# Designing a nanobody against a Megamonas helix-turn-helix regulator

The target is a helix-turn-helix transcriptional regulator from Megamonas, possibly just one domain of it.

Target sequence: KNPLHLGMGSMSKQYRLSKACTLLRKTSLSITDISYTVGFQHAPYFTKLFTQYIGETPSEYRKEYMRFGEDSFS

Starting nanobody, numbered sequentially rather than by an antibody scheme: QVQLVESGGALVQPGGSLRLSCAASGFTVSYYTMRWYRQAPGKEREWVAGMYPYGGRTSYEDSVKGRFTISRDDARNTVYLQMNSLKPEDTAVYYCNVIYERFYWGQGTQVTVSS

Here is the predicted structure of the unmutated complex.
């Protein structure tokens, strides 16, 4: 409730960024297309926010996942 | 099931050091980017440090560079955060994290830096 009063809440940010992570792993969509798909209006802002909050660029995330593609999570 | 359990949080004096641990189960820590976040009272949770898969390349938020070190013990499936030269502004609950289809979090461990 309070995060919504201070701007985009952490739950909304986490939801959209986790969906972006899924698209980065599961598709070959461009970073720009992914940004719009998950609800950002400006791809550079998406990249900045993703990098700040996730700690790596969308391209780095995709690259690291592809090196490990057969590992099962859970 | 995925579980992350943080430990090692304590009350320390400014300038002190502390090592946090994150025991992981349900996945192999060396296969995913492992991250530490922190959340101070009244603030949003923020990324602090990350460690990339396999090769273990590390990255840090600017305010902790040179003071904090993330590391990993693959045999124990455990991630660490060594925190040196602690400052009052480092006071927060520290969370271990992995991201796959969603963000996974531990329960957090409280770090308090106060004289």
């Amino acid at each position: 409730k309070n995060p919504l009063h201070l701007g985009m809440g952490s739950m909304s940010k986490q939801y959209r960024l986790s969906k972006a992570c899924t698209l980065l792993r599961k598709t070959s969509l461009s970073i720009t297309d992914i940004s719009y798909t998950v609800g950002f209006q400006h791809a550079p802002y998406f990249t900045k926010l993703f990098t700040q909050y996730i700690g790596e660029t969308p391209s780095e995330y995709r690259k690291e996942y592809m090196r490990f593609g057969e590992d099962s999570f859970s | 099931q995925v579980q992350l359990v943080e430990s090692g949080g304590a009350l320390v004096q400014p300038g002190g050091s502390l090592r946090l641990s994150c025991a992981a189960s349900g996945f192999t820590v060396s296969y995913y980017t492992m991250r530490w976040y922190r959340q101070a009272p009244g603030k949003e949770r923020e990324w602090v440090a990350g460690m990339y898969p396999y090769g273990g390349r590390t990255s840090y938020e600017d305010s902790v560079k040179g003071r904090f070190t993330i590391s990993r013990d693959d045999a124990r499936n455990t991630v660490y955060l060594q925190m040196n030269s602690l400052k009052p502004e480092d006071t927060a609950v520290y969370y271990c994290n992995v991201i796959y289809e969603r963000f996974y979090w531990g329960q957090g461990t409280q770090v308090t830096v106060s004289s």

Every structure and binding outcome here is a computer prediction, not a measurement.

## The CDR loops and the target's tail

Q: G55I+Y100M is predicted to impair recognition of the target. True?

A: True, predicted recognition suffers. In CDR2, the new I55 reaches target F68. In CDR3, M100 keeps the backbone hydrogen bond to target R25 but loses the tyrosine's packing against R25 and F73. The pose shifts: binder R57 gains a salt bridge to target E64, while binder V2, G26 and F27 let go of the target's tail at F73 and S74. The starting design remains the incumbent, our best so far.

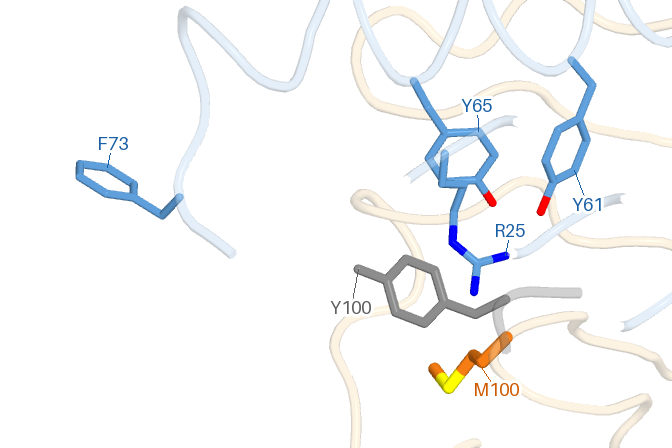
Y100M near target R25, Y61, Y65 and F73, with the old side chain gray, the new one orange and target residues blue. The close-ups each come from a single predicted structure, whose polar contacts are dashed; only those that persist from model to model count as bonds in the text.

Q: Does the Y31S+Y32W variant outperform the incumbent in predicted binding?

A: It does. In CDR1, S31 gives up most of the tyrosine's contact with target D71. Y32 rested only on target F73, but W32 also reaches R25, Y65 and S72, and binder T33 gains hydrogen bonds to target Y65. The broader ring plausibly helps, though the substitutions are not tested separately. Both carry forward.

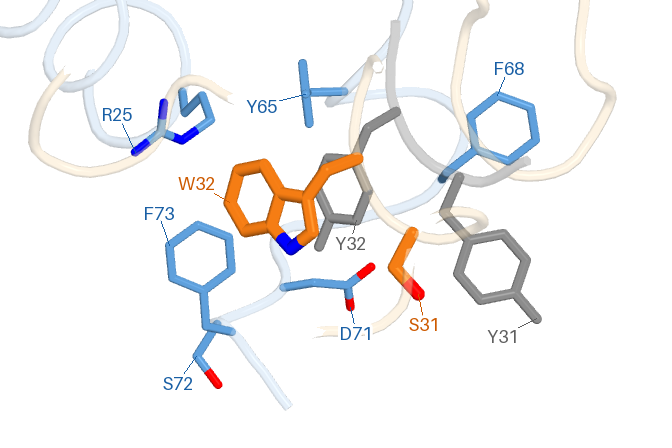
Y31S+Y32W near target R25, Y65, D71, S72 and F73.

Q: Could Y54F+S59H cost the binder some of its modelled grip?

A: No, the modelled grip stays about the same. In CDR2, F54 keeps target F68 and adds F73, and H59 hydrogen-bonds to the backbone of target G55, which serine only grazed. Binder Y104 loses target F73, so gains and losses may cancel. The incumbent stays.

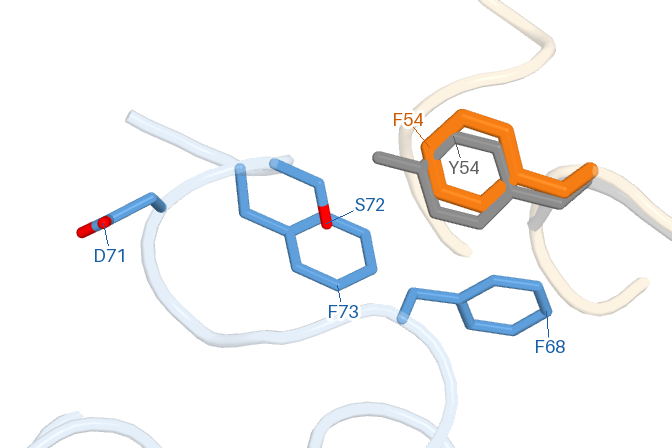
Y54F near target F68, D71, S72 and F73.

## CDR3, CDR1 and the target's helices

Q: With R102L, would the model have the binder holding on more firmly?

A: No, far less firmly: it finds no reliable binding arrangement, and the variant is dropped. R102, in CDR3, only brushes target S18, so contacts don't explain the loss. A hydrophobic leucine may be a poor fit for a position suited to a long, charged side chain.

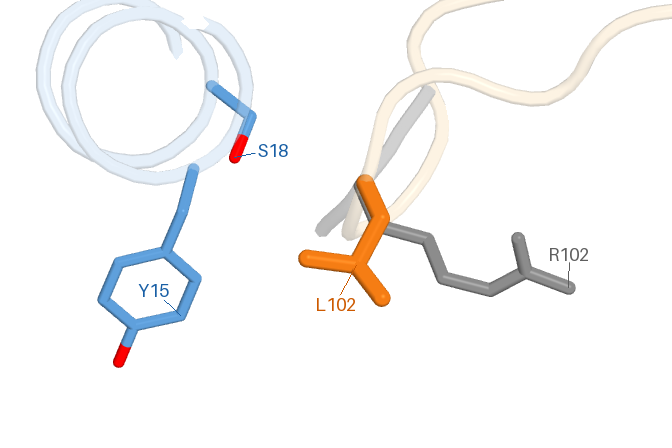
R102L near target Y15 and S18.

Q: How does T28Y+R35Q affect the computed favourability of binding?

A: It falls sharply, leaving no trustworthy pose, and the incumbent stays. T28 in CDR1 has no lasting target contact. R35, however, forms a salt bridge with target E56, lies against I54 and hydrogen-bonds to its backbone. Shorter, neutral glutamine cannot make that salt bridge, so R35Q is the likelier cause, though unproven.

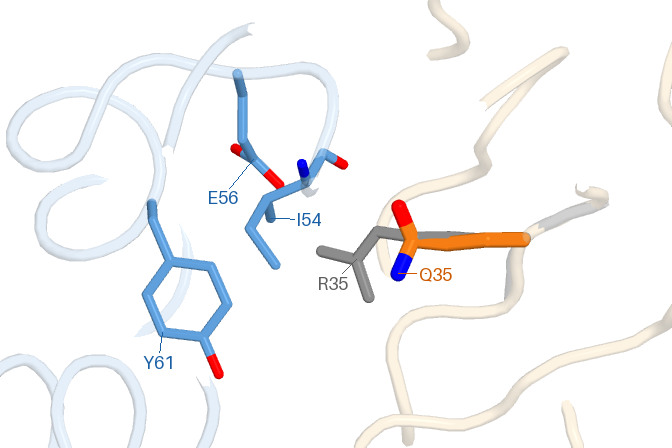
R35Q near target I54, E56 and Y61, with the variant laid onto the earlier design's pose.

Q: Is predicted binding impaired by T33L+V98F?

A: Yes, severely; the model cannot place this variant with confidence, and it is discarded. T33 in CDR1 hydrogen-bonds to target Y65, and leucine has no hydroxyl to offer. V98 in CDR3 sits against target F73, where phenylalanine may be too bulky. Either could be responsible.

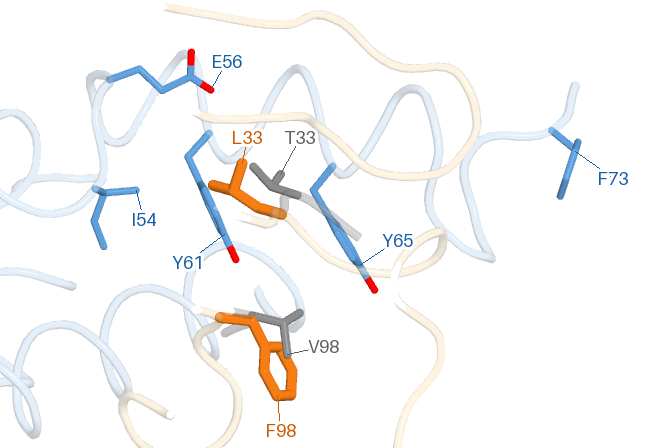
T33L+V98F near target I54, E56, Y61, Y65 and F73.

Q: Y104K would weaken recognition in the model. True?

A: True, and by a wide margin, so Y104 stays. This CDR3 tyrosine leans on target F73, whereas lysine finds no stable partner. An aromatic ring probably suits that neighbour better than a flexible, charged chain. It may also support the loop, since the Y54F+S59H variant loses the same contact without penalty.

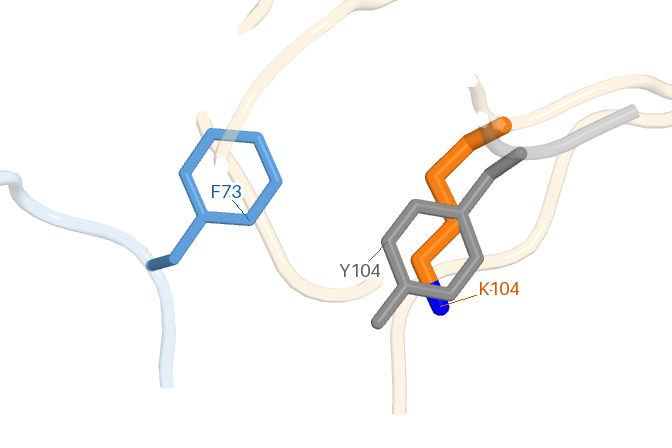
Y104K beside target F73.

Q: Is it correct that R102K beats the incumbent in computed binding?

A: No, they are on par, and the incumbent stays. Lysine skims target S18 just as arginine does. Set beside R102L, this suggests that CDR3 needs a positive or at least polar side chain here, even with so little direct contact.

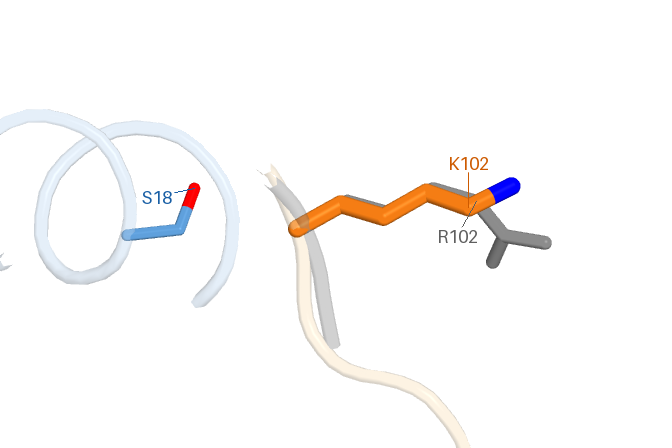
R102K beside target S18.

Q: Could W32H+E101G loosen the predicted grip?

A: Yes, greatly, with no credible pose left and neither substitution kept. Histidine is smaller and more polar than W32, which spans target R25, Y65, S72 and F73. E101 in CDR3 hydrogen-bonds to target S18 through its backbone. Glycine could still do so, but may make the loop too flexible. The two effects cannot be separated.

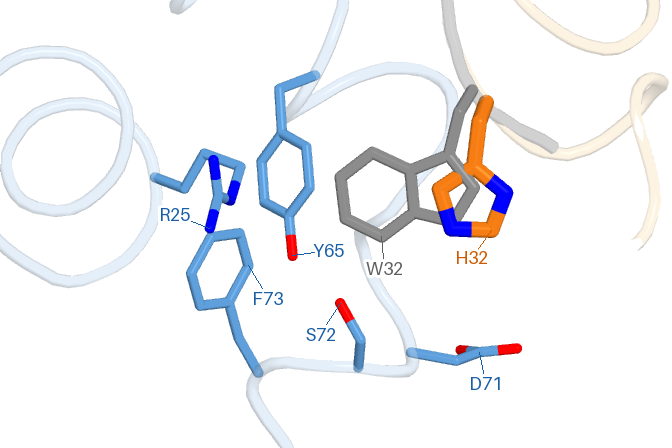
W32H near target R25, Y65, D71, S72 and F73.

## CDR2 and its neighbours

Q: With Y54F alone, would the binder be expected to hold on more firmly?

A: No, about as firmly as before in the model. Both rings lie against target F68, so the tyrosine hydroxyl appears dispensable. The incumbent is unchanged.

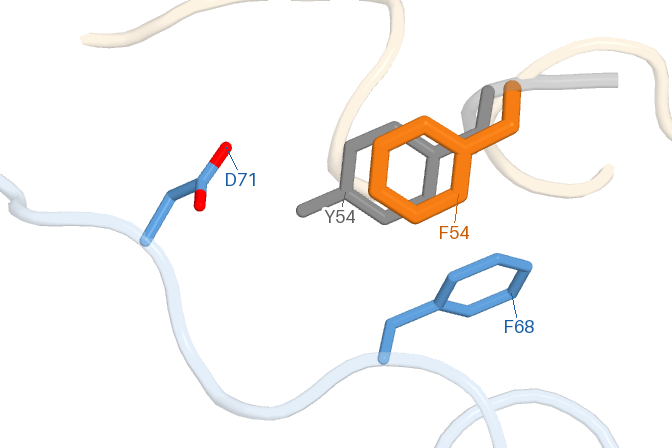
Y54F near target F68 and D71.

Q: What does G55I alone do to the computed favourability of binding?

A: It goes up, and this variant becomes the incumbent. Neither glycine nor isoleucine holds a steady target contact, so the contacts offer no explanation. Isoleucine may restrict CDR2's flexibility. The earlier loss with G55I+Y100M could reflect its partner substitution or the different CDR1 at that stage.

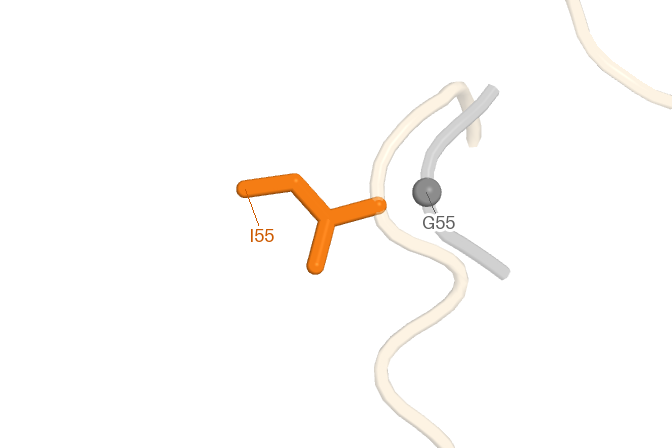
G55I, with no target residue close enough to be drawn.

Q: Does S31Y+Y52L impair modelled binding?

A: Yes, modelled binding weakens, and the incumbent stays. Serine and tyrosine at CDR1 position 31 both just graze target Y65. In CDR2, Y52 rests against target E56 and E64, which leucine hardly reaches, although binder I99 gains contact with target I54. A tyrosine, with its polar tip, probably suits this acidic patch better, but S31Y may contribute too.

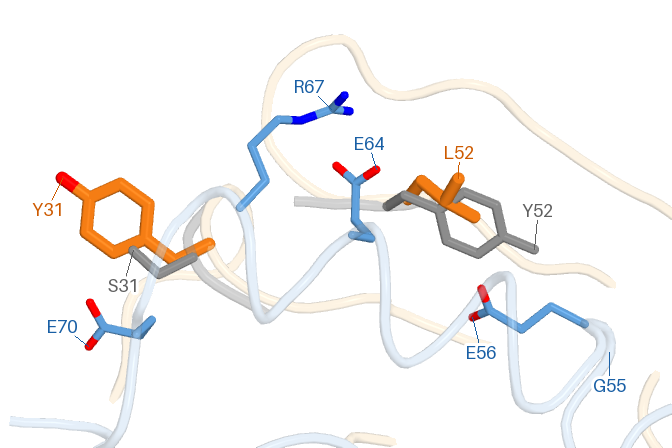
S31Y+Y52L with target G55, E56, E64, R67 and E70.

## CDR3 and the surface around target S18

Q: G26Y+F103N is expected to impair recognition. True?

A: True, drastically: no dependable complex is predicted, and the variant is set aside. G26 in CDR1 only skirts target F73 and S74. F103 in CDR3 nestles among target Q14, L17, S18, Y53 and I54, a partly hydrophobic site that small, polar asparagine would fill poorly. That is the likelier problem, though replacing the glycine could also strain CDR1.

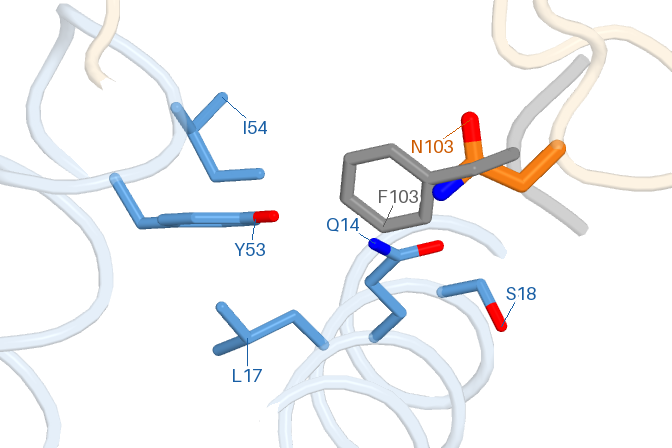
F103N near target Q14, L17, S18, Y53 and I54, with the variant laid onto the earlier design's pose.

Q: Does I99V outperform the incumbent in predicted binding?

A: No, it underperforms badly, so I99 stays. Valine still touches target S18 and C21, but binder W47 loses target I54 and binder P53 loses target Y65. Removing a single carbon from this CDR3 side chain may change how the whole nanobody sits.

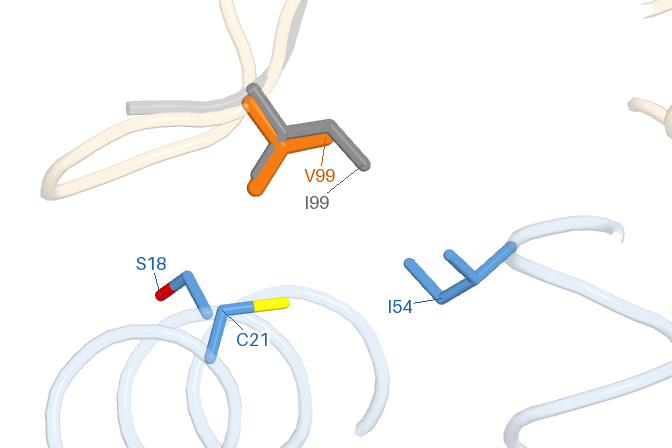
I99V near target S18, C21 and I54.

## The loops facing target R25 and D71

Q: Could Y54R+Y100M cost the binder some of its computed grip?

A: No, the computed grip tightens, and both substitutions carry forward. In this incumbent Y54 has no steady contact, whereas R54 lies against target D71, a plausible charge match although no salt bridge is seen. M100 trades the tyrosine's packing on target R25 and F73 for light contact with S18, T22 and R25. Binder V2, F27 and V98 also release target F73, so holding it seems optional here. Neither substitution can take sole credit.

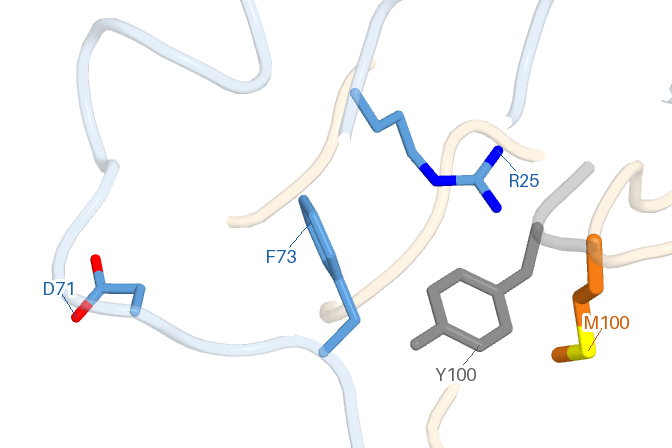
Y100M near target R25, D71 and F73.

Q: With W32Y+R54Y, would the model predict a firmer hold?

A: No, a much weaker one, and the incumbent stays. W32 rests on target R25, while Y32 makes no lasting contact. Y54 swaps target D71 for F68, and binder T33 loses a hydrogen bond to target Y65. This mirrors the earlier Y31S+Y32W gain, suggesting that tryptophan helps position CDR1, though losing R54 may matter too.

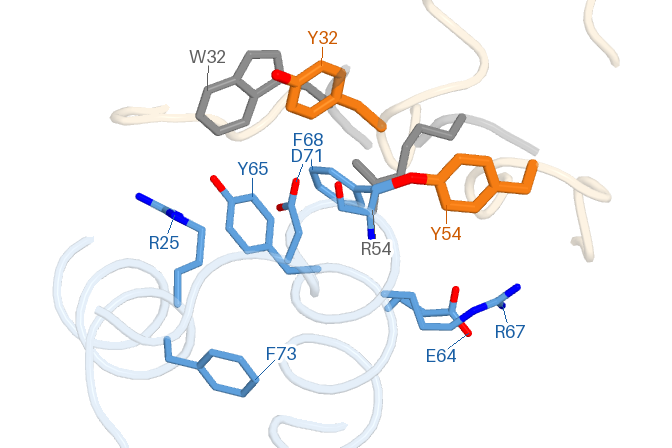
W32Y+R54Y near target R25, Y65, F68, D71 and F73.

## The complete interface

The best design carries Y31S+Y32W+Y54R+G55I+Y100M. It is predicted to bind far better than the start, with a confidently modelled interface.

Final sequence: QVQLVESGGALVQPGGSLRLSCAASGFTVSSWTMRWYRQAPGKEREWVAGMYPRIGRTSYEDSVKGRFTISRDDARNTVYLQMNSLKPEDTAVYYCNVIMERFYWGQGTQVTVSS

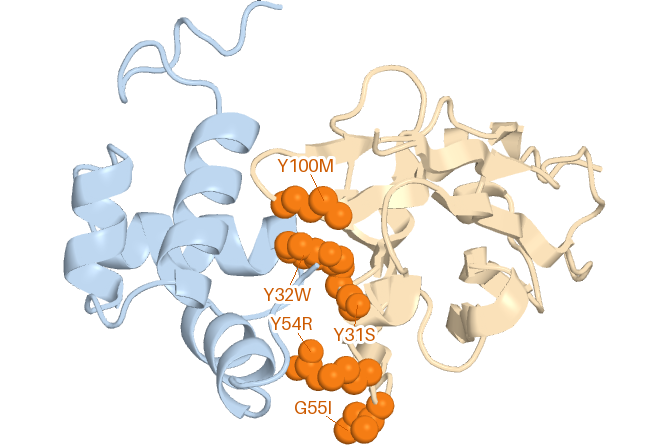
The final complex, with the target pale blue, the binder pale orange and side chains that differ from the start as orange spheres.

## What this target wants

The predictions favor hydrophobic CDR3 side chains against the target's helices: isoleucine at 99 on target S18 and C21, and phenylalanine at 103 among target L17, Y53 and I54. Binder E101 adds a backbone hydrogen bond to target S18. Framework residues, never varied here, surround this core: Y37 meets target Y53, W47 meets I54 and G55, W105 meets Q14, and E44 pairs with K13.

In CDR1 they favor a broad W32 on target R25, T33 hydrogen-bonding to target Y65, and a positive R35 paired with target E56. In CDR2 they favor Y52 against target E56 and E64, R54 near target D71 (tested alongside M100), and I55 despite its lack of contact. Apart from I99 and I55, these preferences come from combined substitutions and are less certain.

The predictions argue against shortening binder I99, replacing Y104 with lysine, or putting leucine at 102, where arginine and lysine both serve. They also caution against stripping the charge from R35 or shrinking W32, Y52 or F103. Extra contact with target F68 or F73 does not by itself improve predicted binding.